The target, a carrier domain-containing protein from Streptomyces: MNTPEPAPSDTELRSWLRARVAHYAQLDAAAIDTTATLTTYGLDSVYALILCGDIEDHLGLALEPTVAWDHPTIDALAGHLEETLAQTSPSGESR

The starting binder, a nanobody: DVQLQASGGGSVQAGGSLRLSCVASQNLDYRFYLGWYRQVPGSQRERVALIYKSYIDYAGSVEGRFTISRDNAKNSIYLQMNNLKPEDSAVYYCRAARYDDYWGQGTQVTVSS

Folding the sequences together gives this model.
Amino acid sequence: MNTPEPAPSDTELRSWLRARVAHYAQLDAAAIDTTATLTTYGLDSVYALILCGDIEDHLGLALEPTVAWDHPTIDALAGHLEETLAQTSPSGESR
Amino acid sequence: DVQLQASGGGSVQAGGSLRLSCVASQNLDYRFYLGWYRQVPGSQRERVALIYKSYIDYAGSVEGRFTISRDNAKNSIYLQMNNLKPEDSAVYYCRAARYDDYWGQGTQVTVSS
């Protein structure tokens, strides 16, 4: 494919992350506050690692496995992922 | 429903080696988190090693001495323990997690000086 893959929209990414967190926490997605830490919902370090793997599969990224620890809210994690996706853009500069 | 059967524990002198095995009753694909944990009486269970997809990590106290591995064809998880020390004595538990969380029954490792 000669064109770059489009990045997911900010709303789509946050909605997807809410759904995954809700799934692991056994809650409705509407109950998930994107500003709360993941541990608020009872997700331990194992499920943070599993979430990282789900994100890699969903976005086609290679991520540090600690990414959900380093960015422990959906908003922080989404922001980091958006930045990572932008860095894989064809317009990136060598440094 | 996944059942995990841990084995391979025993008594060994300091500096010796043991290989722990954990056999699952069903296939564990690459999306399963796999870990080995240990516990001495009166203490919290601590993670010793993990493997998830291509990521592997170890507790600092065992790094360089222990190796976690998996054999998907045999539905098995292994912990190779080399250069064992008396402080490695514990009950060792395997863990497999994805949507649900599964634990083996434990296998005793005793290291004598």

The site was mostly helical, with a hydrophobic middle formed by target V46, Y47, L49 and I50, and P65 nearby. The target's D44 lay at one end and its G53, D54 and D57 at the other, while a neighbouring helix presented R20, H23 and Y24. Numbering is sequential along each chain, with no antibody scheme applied.

The nanobody covered the hydrophobic patch with Y33 from CDR1 and L50, Y52 and Y55 from CDR2. Its R31 and K53 paired with target D57. In CDR3, R95 paired with target D44, the R98 backbone hydrogen-bonded to target Y47, and Y99 reached the neighbouring helix. All structures and binding outcomes here were computed, and none was measured.

The first mutant was Y99->E, and its binding outlook was likely neutral. The tyrosine had hydrogen-bonded to target R20, leaned on H23 and Y24, and bonded to Y47 through its backbone. Glutamate instead formed a salt bridge with R20 and hydrogen bonds with H23, but brought its charge close to target D54. The gains and costs may have cancelled, and the starting design remained the current lead.

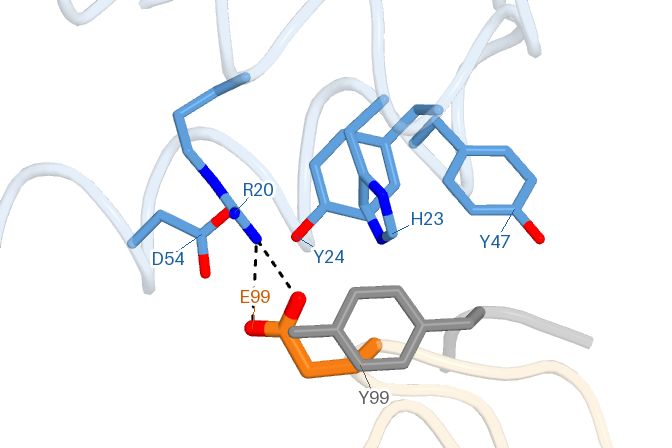
Y99->E, with the old side chain in gray, the new one in orange, and target R20, H23, Y24, Y47 and D54 in blue. These views use one predicted model apiece and draw its polar contacts as dashes; the text follows the consensus of the predictions, so the two can differ.

With K53->R/R98->Y in place, predicted binding was stronger than for the current lead. Arginine kept the lysine's bonds to target D57 and the G53 backbone, settled against G53, and added a salt bridge to D54. Binder Y98 preserved the backbone bond to target Y47, lay against I50 and D54, and hydrogen-bonded to D54. Binder Y30 also picked up a hydrogen bond to target D57. Fuller engagement of the acidic patch plausibly helped, though neither mutation could be credited alone. Both were carried forward.

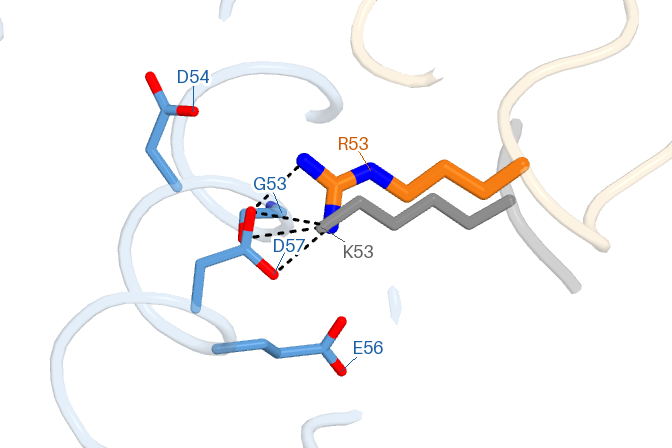
K53->R beside target G53, D54, E56 and D57.

For D101->G, the computed verdict was a loss. This CDR3 position only grazed target Y47 with either residue, but binder Y98 lost its backbone hydrogen bond to Y47. Glycine may have loosened the loop that presented Y98.

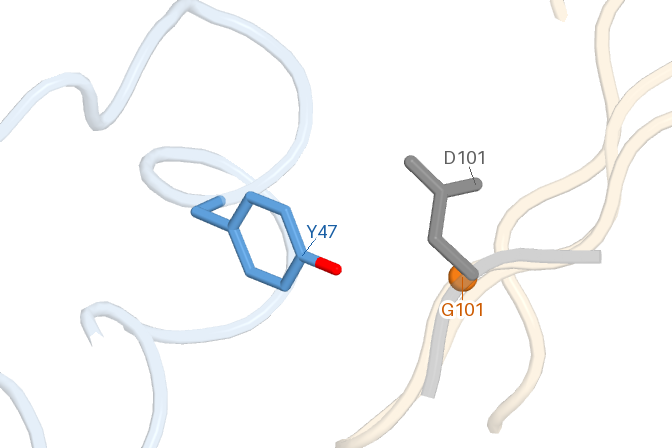
D101->G near target Y47.

The outlook for Y99->L was likely neutral. Leucine still rested on target H23 and Y24 but gave up the tyrosine's hydrogen bond and packing with R20. Those interactions apparently added little beyond what a simple hydrophobic side chain could offer, and the current lead stayed.

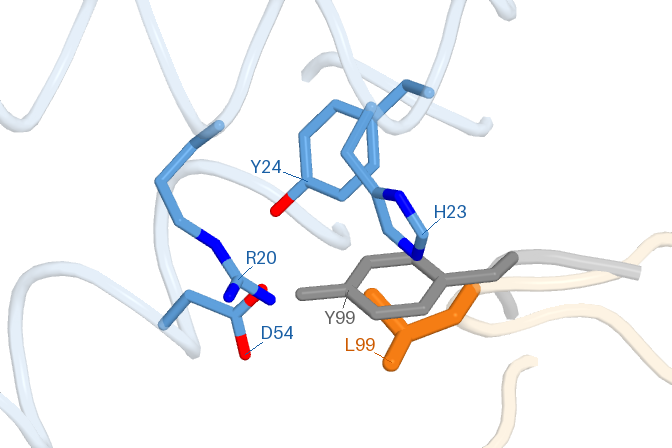
Y99->L among target R20, H23, Y24 and D54.

With L50->T/D101->S, modelled binding was far weaker than for the current lead. Binder L50 had sat against target L49, while D101 had only brushed target Y47. The mutant could not be placed reliably, so there were no new contacts to read. Reduced hydrophobic cover from CDR2, a disturbed CDR3, or both could have been responsible.

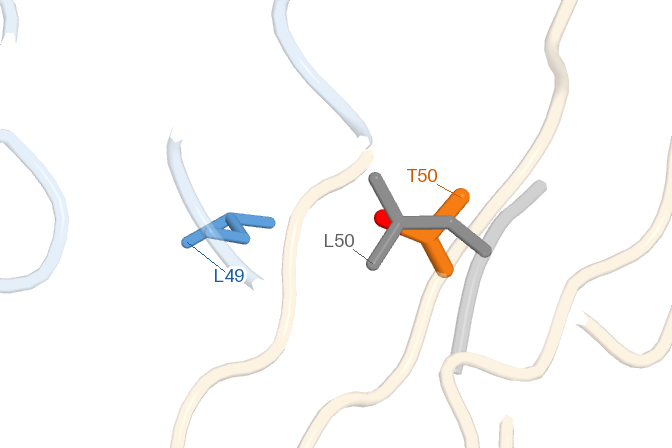
L50->T next to target L49.

Y52->S/Y99->W came out as a large predicted loss. Binder Y52 had covered target L49, I50 and G53, and Y99 had engaged target R20, H23 and Y24. With one ring removed and the other enlarged, no dependable binding mode emerged, and the effect could not be assigned to either mutation.

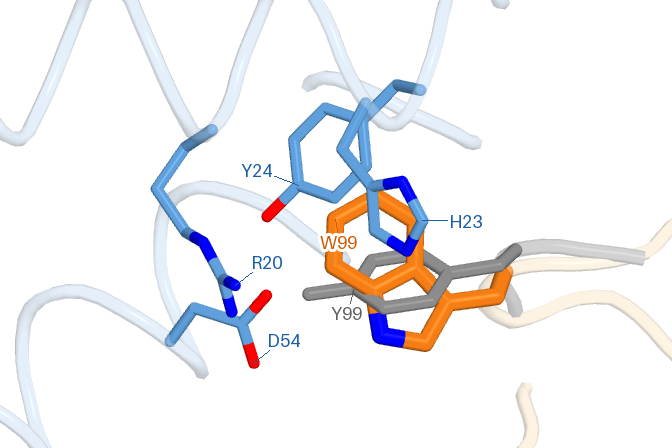
Y99->W superposed on the earlier design's pose, with target R20, H23, Y24 and D54.

For Y52->D, the predicted outlook was strongly negative. The tyrosine's seat on target L49, I50 and G53 was largely nonpolar, with acidic D54 next door. A carboxylate there would probably pay to shed water and meet repulsion as well, although the mutant's placement was too uncertain to show this.

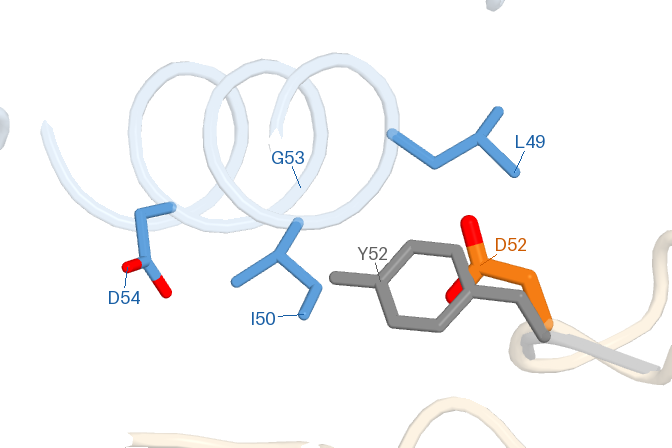
Y52->D overlaid on the earlier design's pose, with target L49, I50, G53 and D54.

With R53->L/Y55->E in place, binding was expected to be far weaker than for the current lead. Leucine could not reproduce the arginine's salt bridges to target D54 and D57, and glutamate put a charge where binder Y55 had lain on target L49 and P65. Either change looked costly, but they came together and yielded no convincing complex.

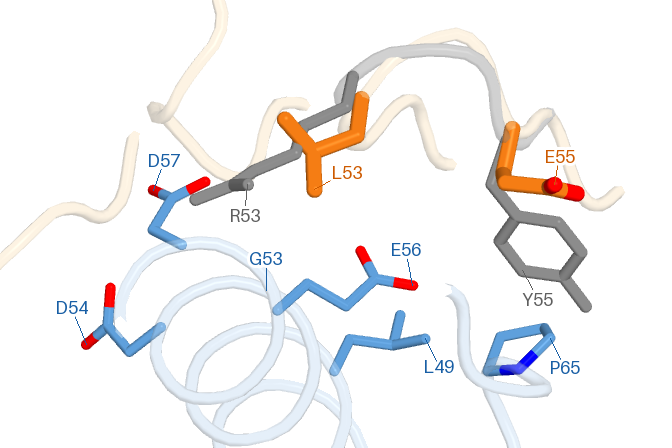
R53->L/Y55->E on the earlier design's pose, with target L49, G53, D54, E56, D57 and P65.

The computed verdict on R53->P was a large loss. Proline offered neither a charge for target D54 and D57 nor a donor for the backbone of target G53, and it may also have distorted CDR2. The nanobody's position on the target became uncertain.

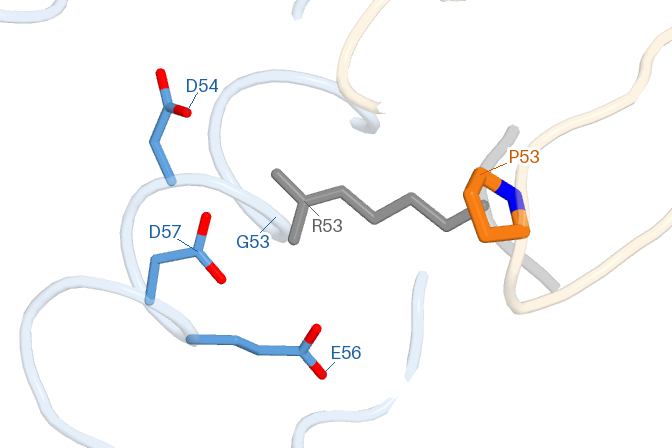
R53->P superposed on the earlier design's pose, with target G53, D54, E56 and D57.

Y99->E then came up again, now alongside binder R53 and Y98, and its outlook was likely positive. Glutamate turned the hydrogen bond with target R20 into a salt bridge and hydrogen-bonded to H23 while still resting on it. Contact with target Y24 went, as did the packing of binder Y98 on target D54. The close approach of like charges seen earlier between E99 and D54 was not apparent, which may explain why the same mutation fared differently in this background. This mutant became the current lead.

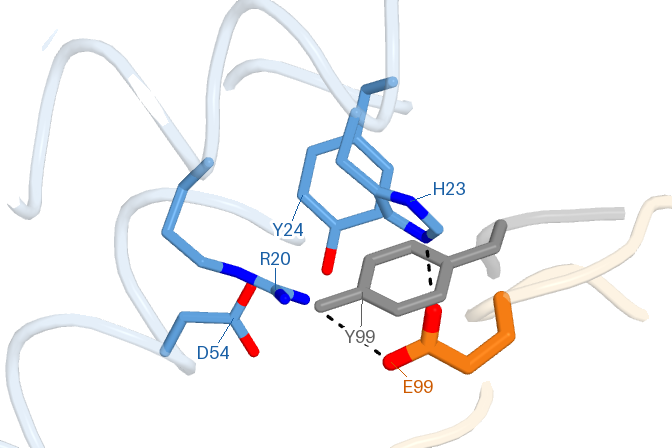
Y99->E facing target R20, H23, Y24 and D54.

With R53->V, predicted binding fell far below that of the current lead. The arginine had by now been bridging target E56 and D57, while still touching G53 and bonding to its backbone. Valine gave no trustworthy arrangement. Together with proline, it suggested that this position needed length and positive charge to reach the target's acids.

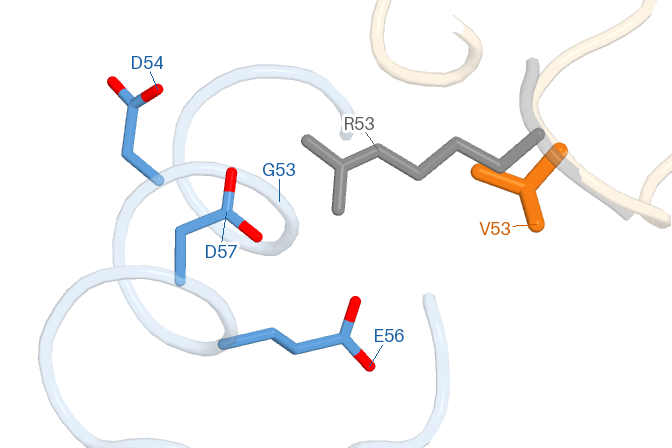
R53->V opposite target G53, E56 and D57.

Y52->N/Y55->H registered as a predicted loss. Asparagine made no lasting contact where the tyrosine had covered target L49, I50 and G53, and histidine kept target P65 but let go of L49. Contacts shifted toward the other end of the site: binder L50 and A97 met target V46, and binder R95 regained its salt bridge to D44. Meanwhile, binder R53 left target G53, and binder Y30 stopped leaning on D57. The exchange seemed unfavorable, with each mutation's share unresolved.

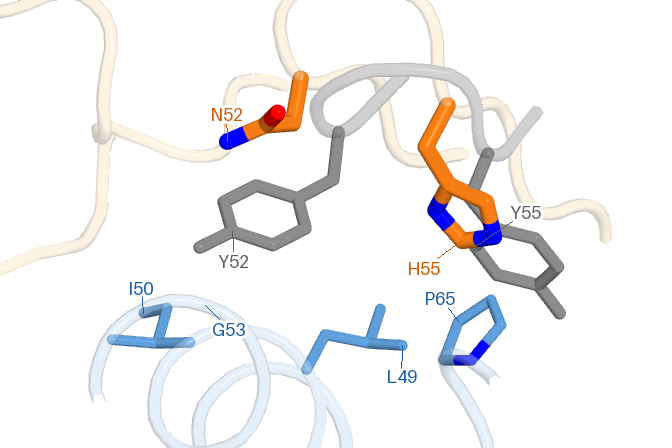
Y52->N/Y55->H over target L49, I50, G53 and P65.

The binding outlook for Y30->W was likely negative. This CDR1 tyrosine had lain against target D57 and hydrogen-bonded to it, whereas tryptophan hardly reached it. The indole carries a donor too, but presumably could not put it where the hydroxyl had been.

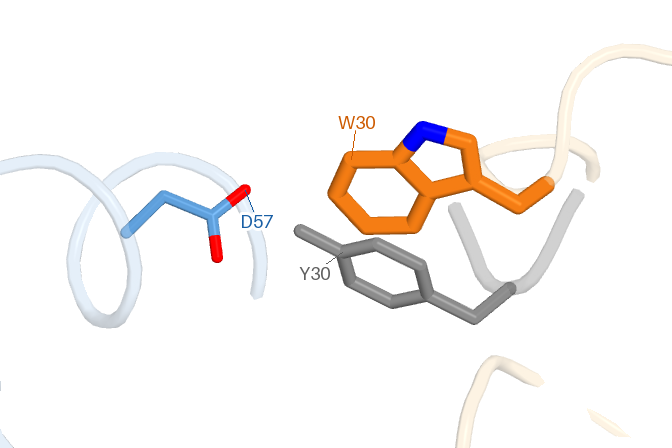
Y30->W near target D57.

With Y55->S in place, modelled binding was far weaker than for the current lead. The ring had spanned target L49 and P65, and serine held no consistent contact. Leucine and proline both make good surfaces for an aromatic ring, and serine was probably too small and polar to cover them.

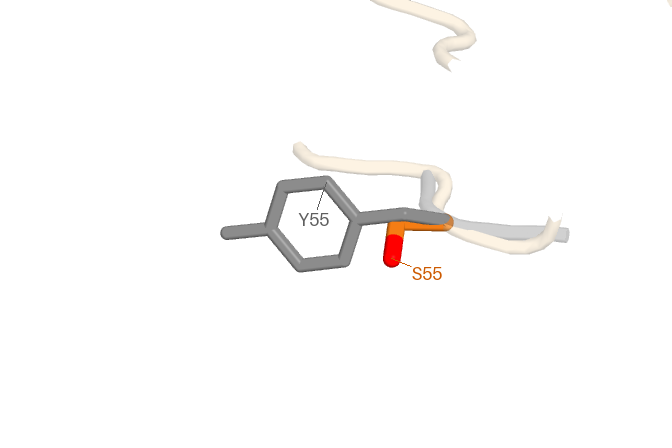
Y55->S, with the old binder laid onto the new pose and no target residue close enough to draw.

For Y30->F, the computed verdict was a loss. Phenylalanine kept the ring but only skimmed target D57, and the hydrogen bond was gone. Since the hydroxyl was the sole chemical difference, this pointed to that bond as the tyrosine's useful contribution.

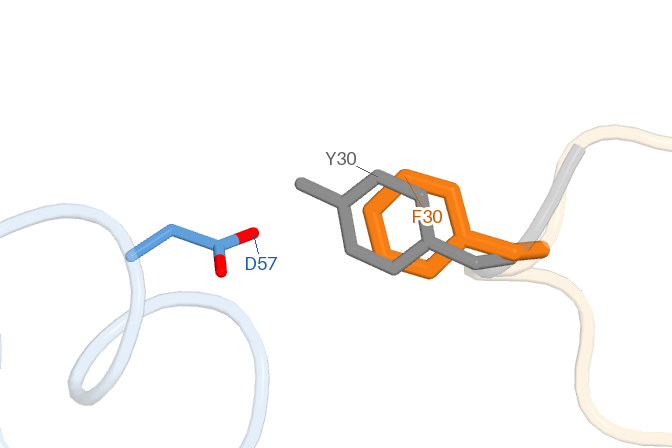
Y30->F beside target D57.

Y30->H/Y55->F had a strongly negative predicted outlook. Histidine lost the hydrogen bond to target D57 and scarcely met it, while phenylalanine kept the packing on target L49 and P65. The contacts did not explain why this fared so much worse than the single mutations at binder position 30, so removing the Y55 hydroxyl could not be assumed harmless.

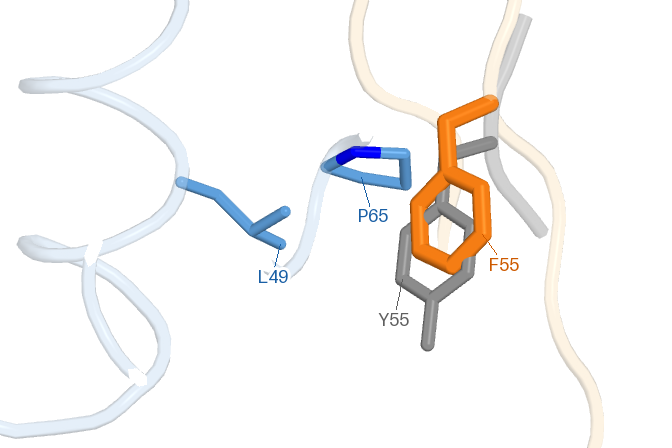
Y55->F against target L49 and P65.

With Y52->G, predicted binding was stronger than for the current lead. Glycine surrendered the ring's contacts with target L49, I50 and G53 and made no stable ones itself. Elsewhere, binder L50 came onto target V46, binder A97 onto target Y47, and binder R95 paired again with target D44. Removing the side chain, or freeing the backbone, may have let the nanobody seat better without placing a polar group over the hydrophobic patch, as serine, aspartate and asparagine would have. The mutation was carried forward.

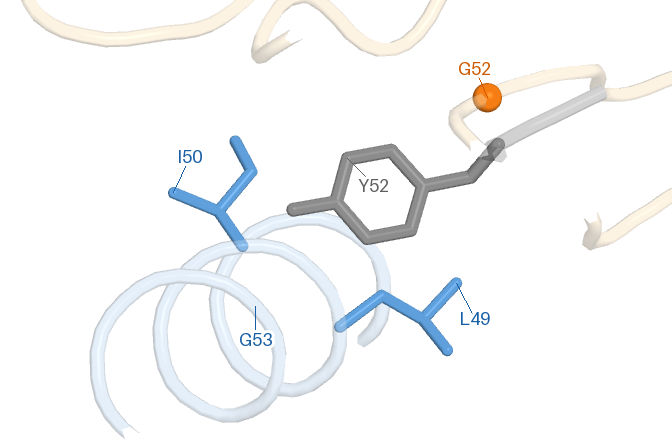
Y52->G above target L49, I50 and G53.

Y30->M was computed to be a loss. Methionine could not replace the hydrogen bond to target D57 and found no steady partner. Binder R53 also lost its hold on target G53, and binder E99 its packing on target H23, suggesting that the tyrosine helped steady the wider interface.

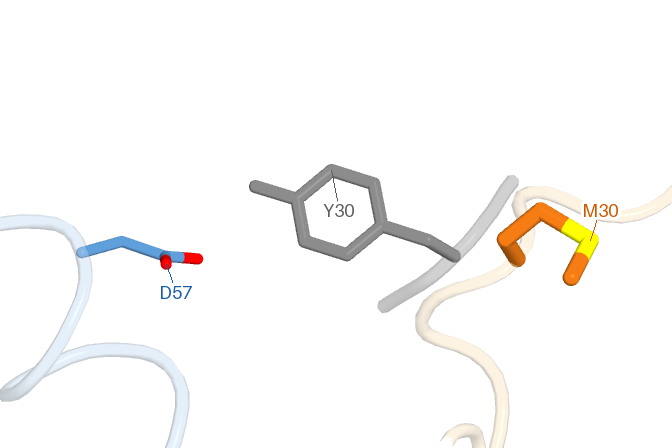
Y30->M with target D57.

For Y98->G/D101->S, the predicted outlook was strongly negative. Binder Y98 had covered target I50 and hydrogen-bonded to D54 and, through its backbone, Y47. Binder D101 had made only glancing contact with Y47. No reliable complex was obtained, and the loss of the ring could not be separated from a possible change in the shape of CDR3.

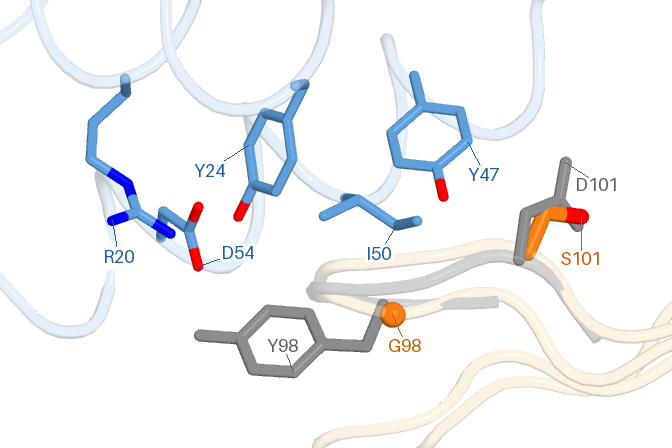
Y98->G/D101->S overlaid on the earlier design's pose, with target R20, Y24, Y47, I50 and D54.

The best design overall carried Y52->G/K53->R/R98->Y/Y99->E. It was predicted to bind far better than the start, with moderate confidence in the modelled interface.

Its sequence: DVQLQASGGGSVQAGGSLRLSCVASQNLDYRFYLGWYRQVPGSQRERVALIGRSYIDYAGSVEGRFTISRDNAKNSIYLQMNNLKPEDSAVYYCRAAYEDDYWGQGTQVTVSS

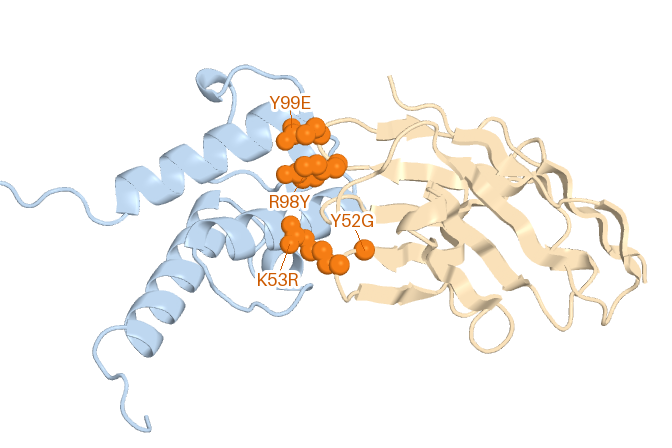
The whole final complex, with the target in pale blue, the binder in pale orange, and side chains that differ from the start as orange spheres.

Taken together, the predictions favored hydrophobic cover in the middle of the site and matched polar partners around it. Binder Y33, L50, Y55, A97 and Y98 covered the target surface formed by V46, Y47, L49, I50 and P65. At the acidic end, the favored binder residues were a long, positive arginine at 53 and tyrosines at 30 and 98, hydrogen-bonding to target D57 and D54 respectively. At the opposite end, binder R95 paired with target D44, and the binder's framework R47 bonded to target S45. Glutamate at binder 99 suited target R20 and H23 once R53 and Y98 were present, and glycine did best at binder 52 despite making no steady contact.

On the binder, the predictions argued against aspartate at 52, short uncharged residues at 53, a small polar residue at 55, and any of the tested replacements for Y30. They also favored keeping D101, which hardly met the target but may have supported the loop that did.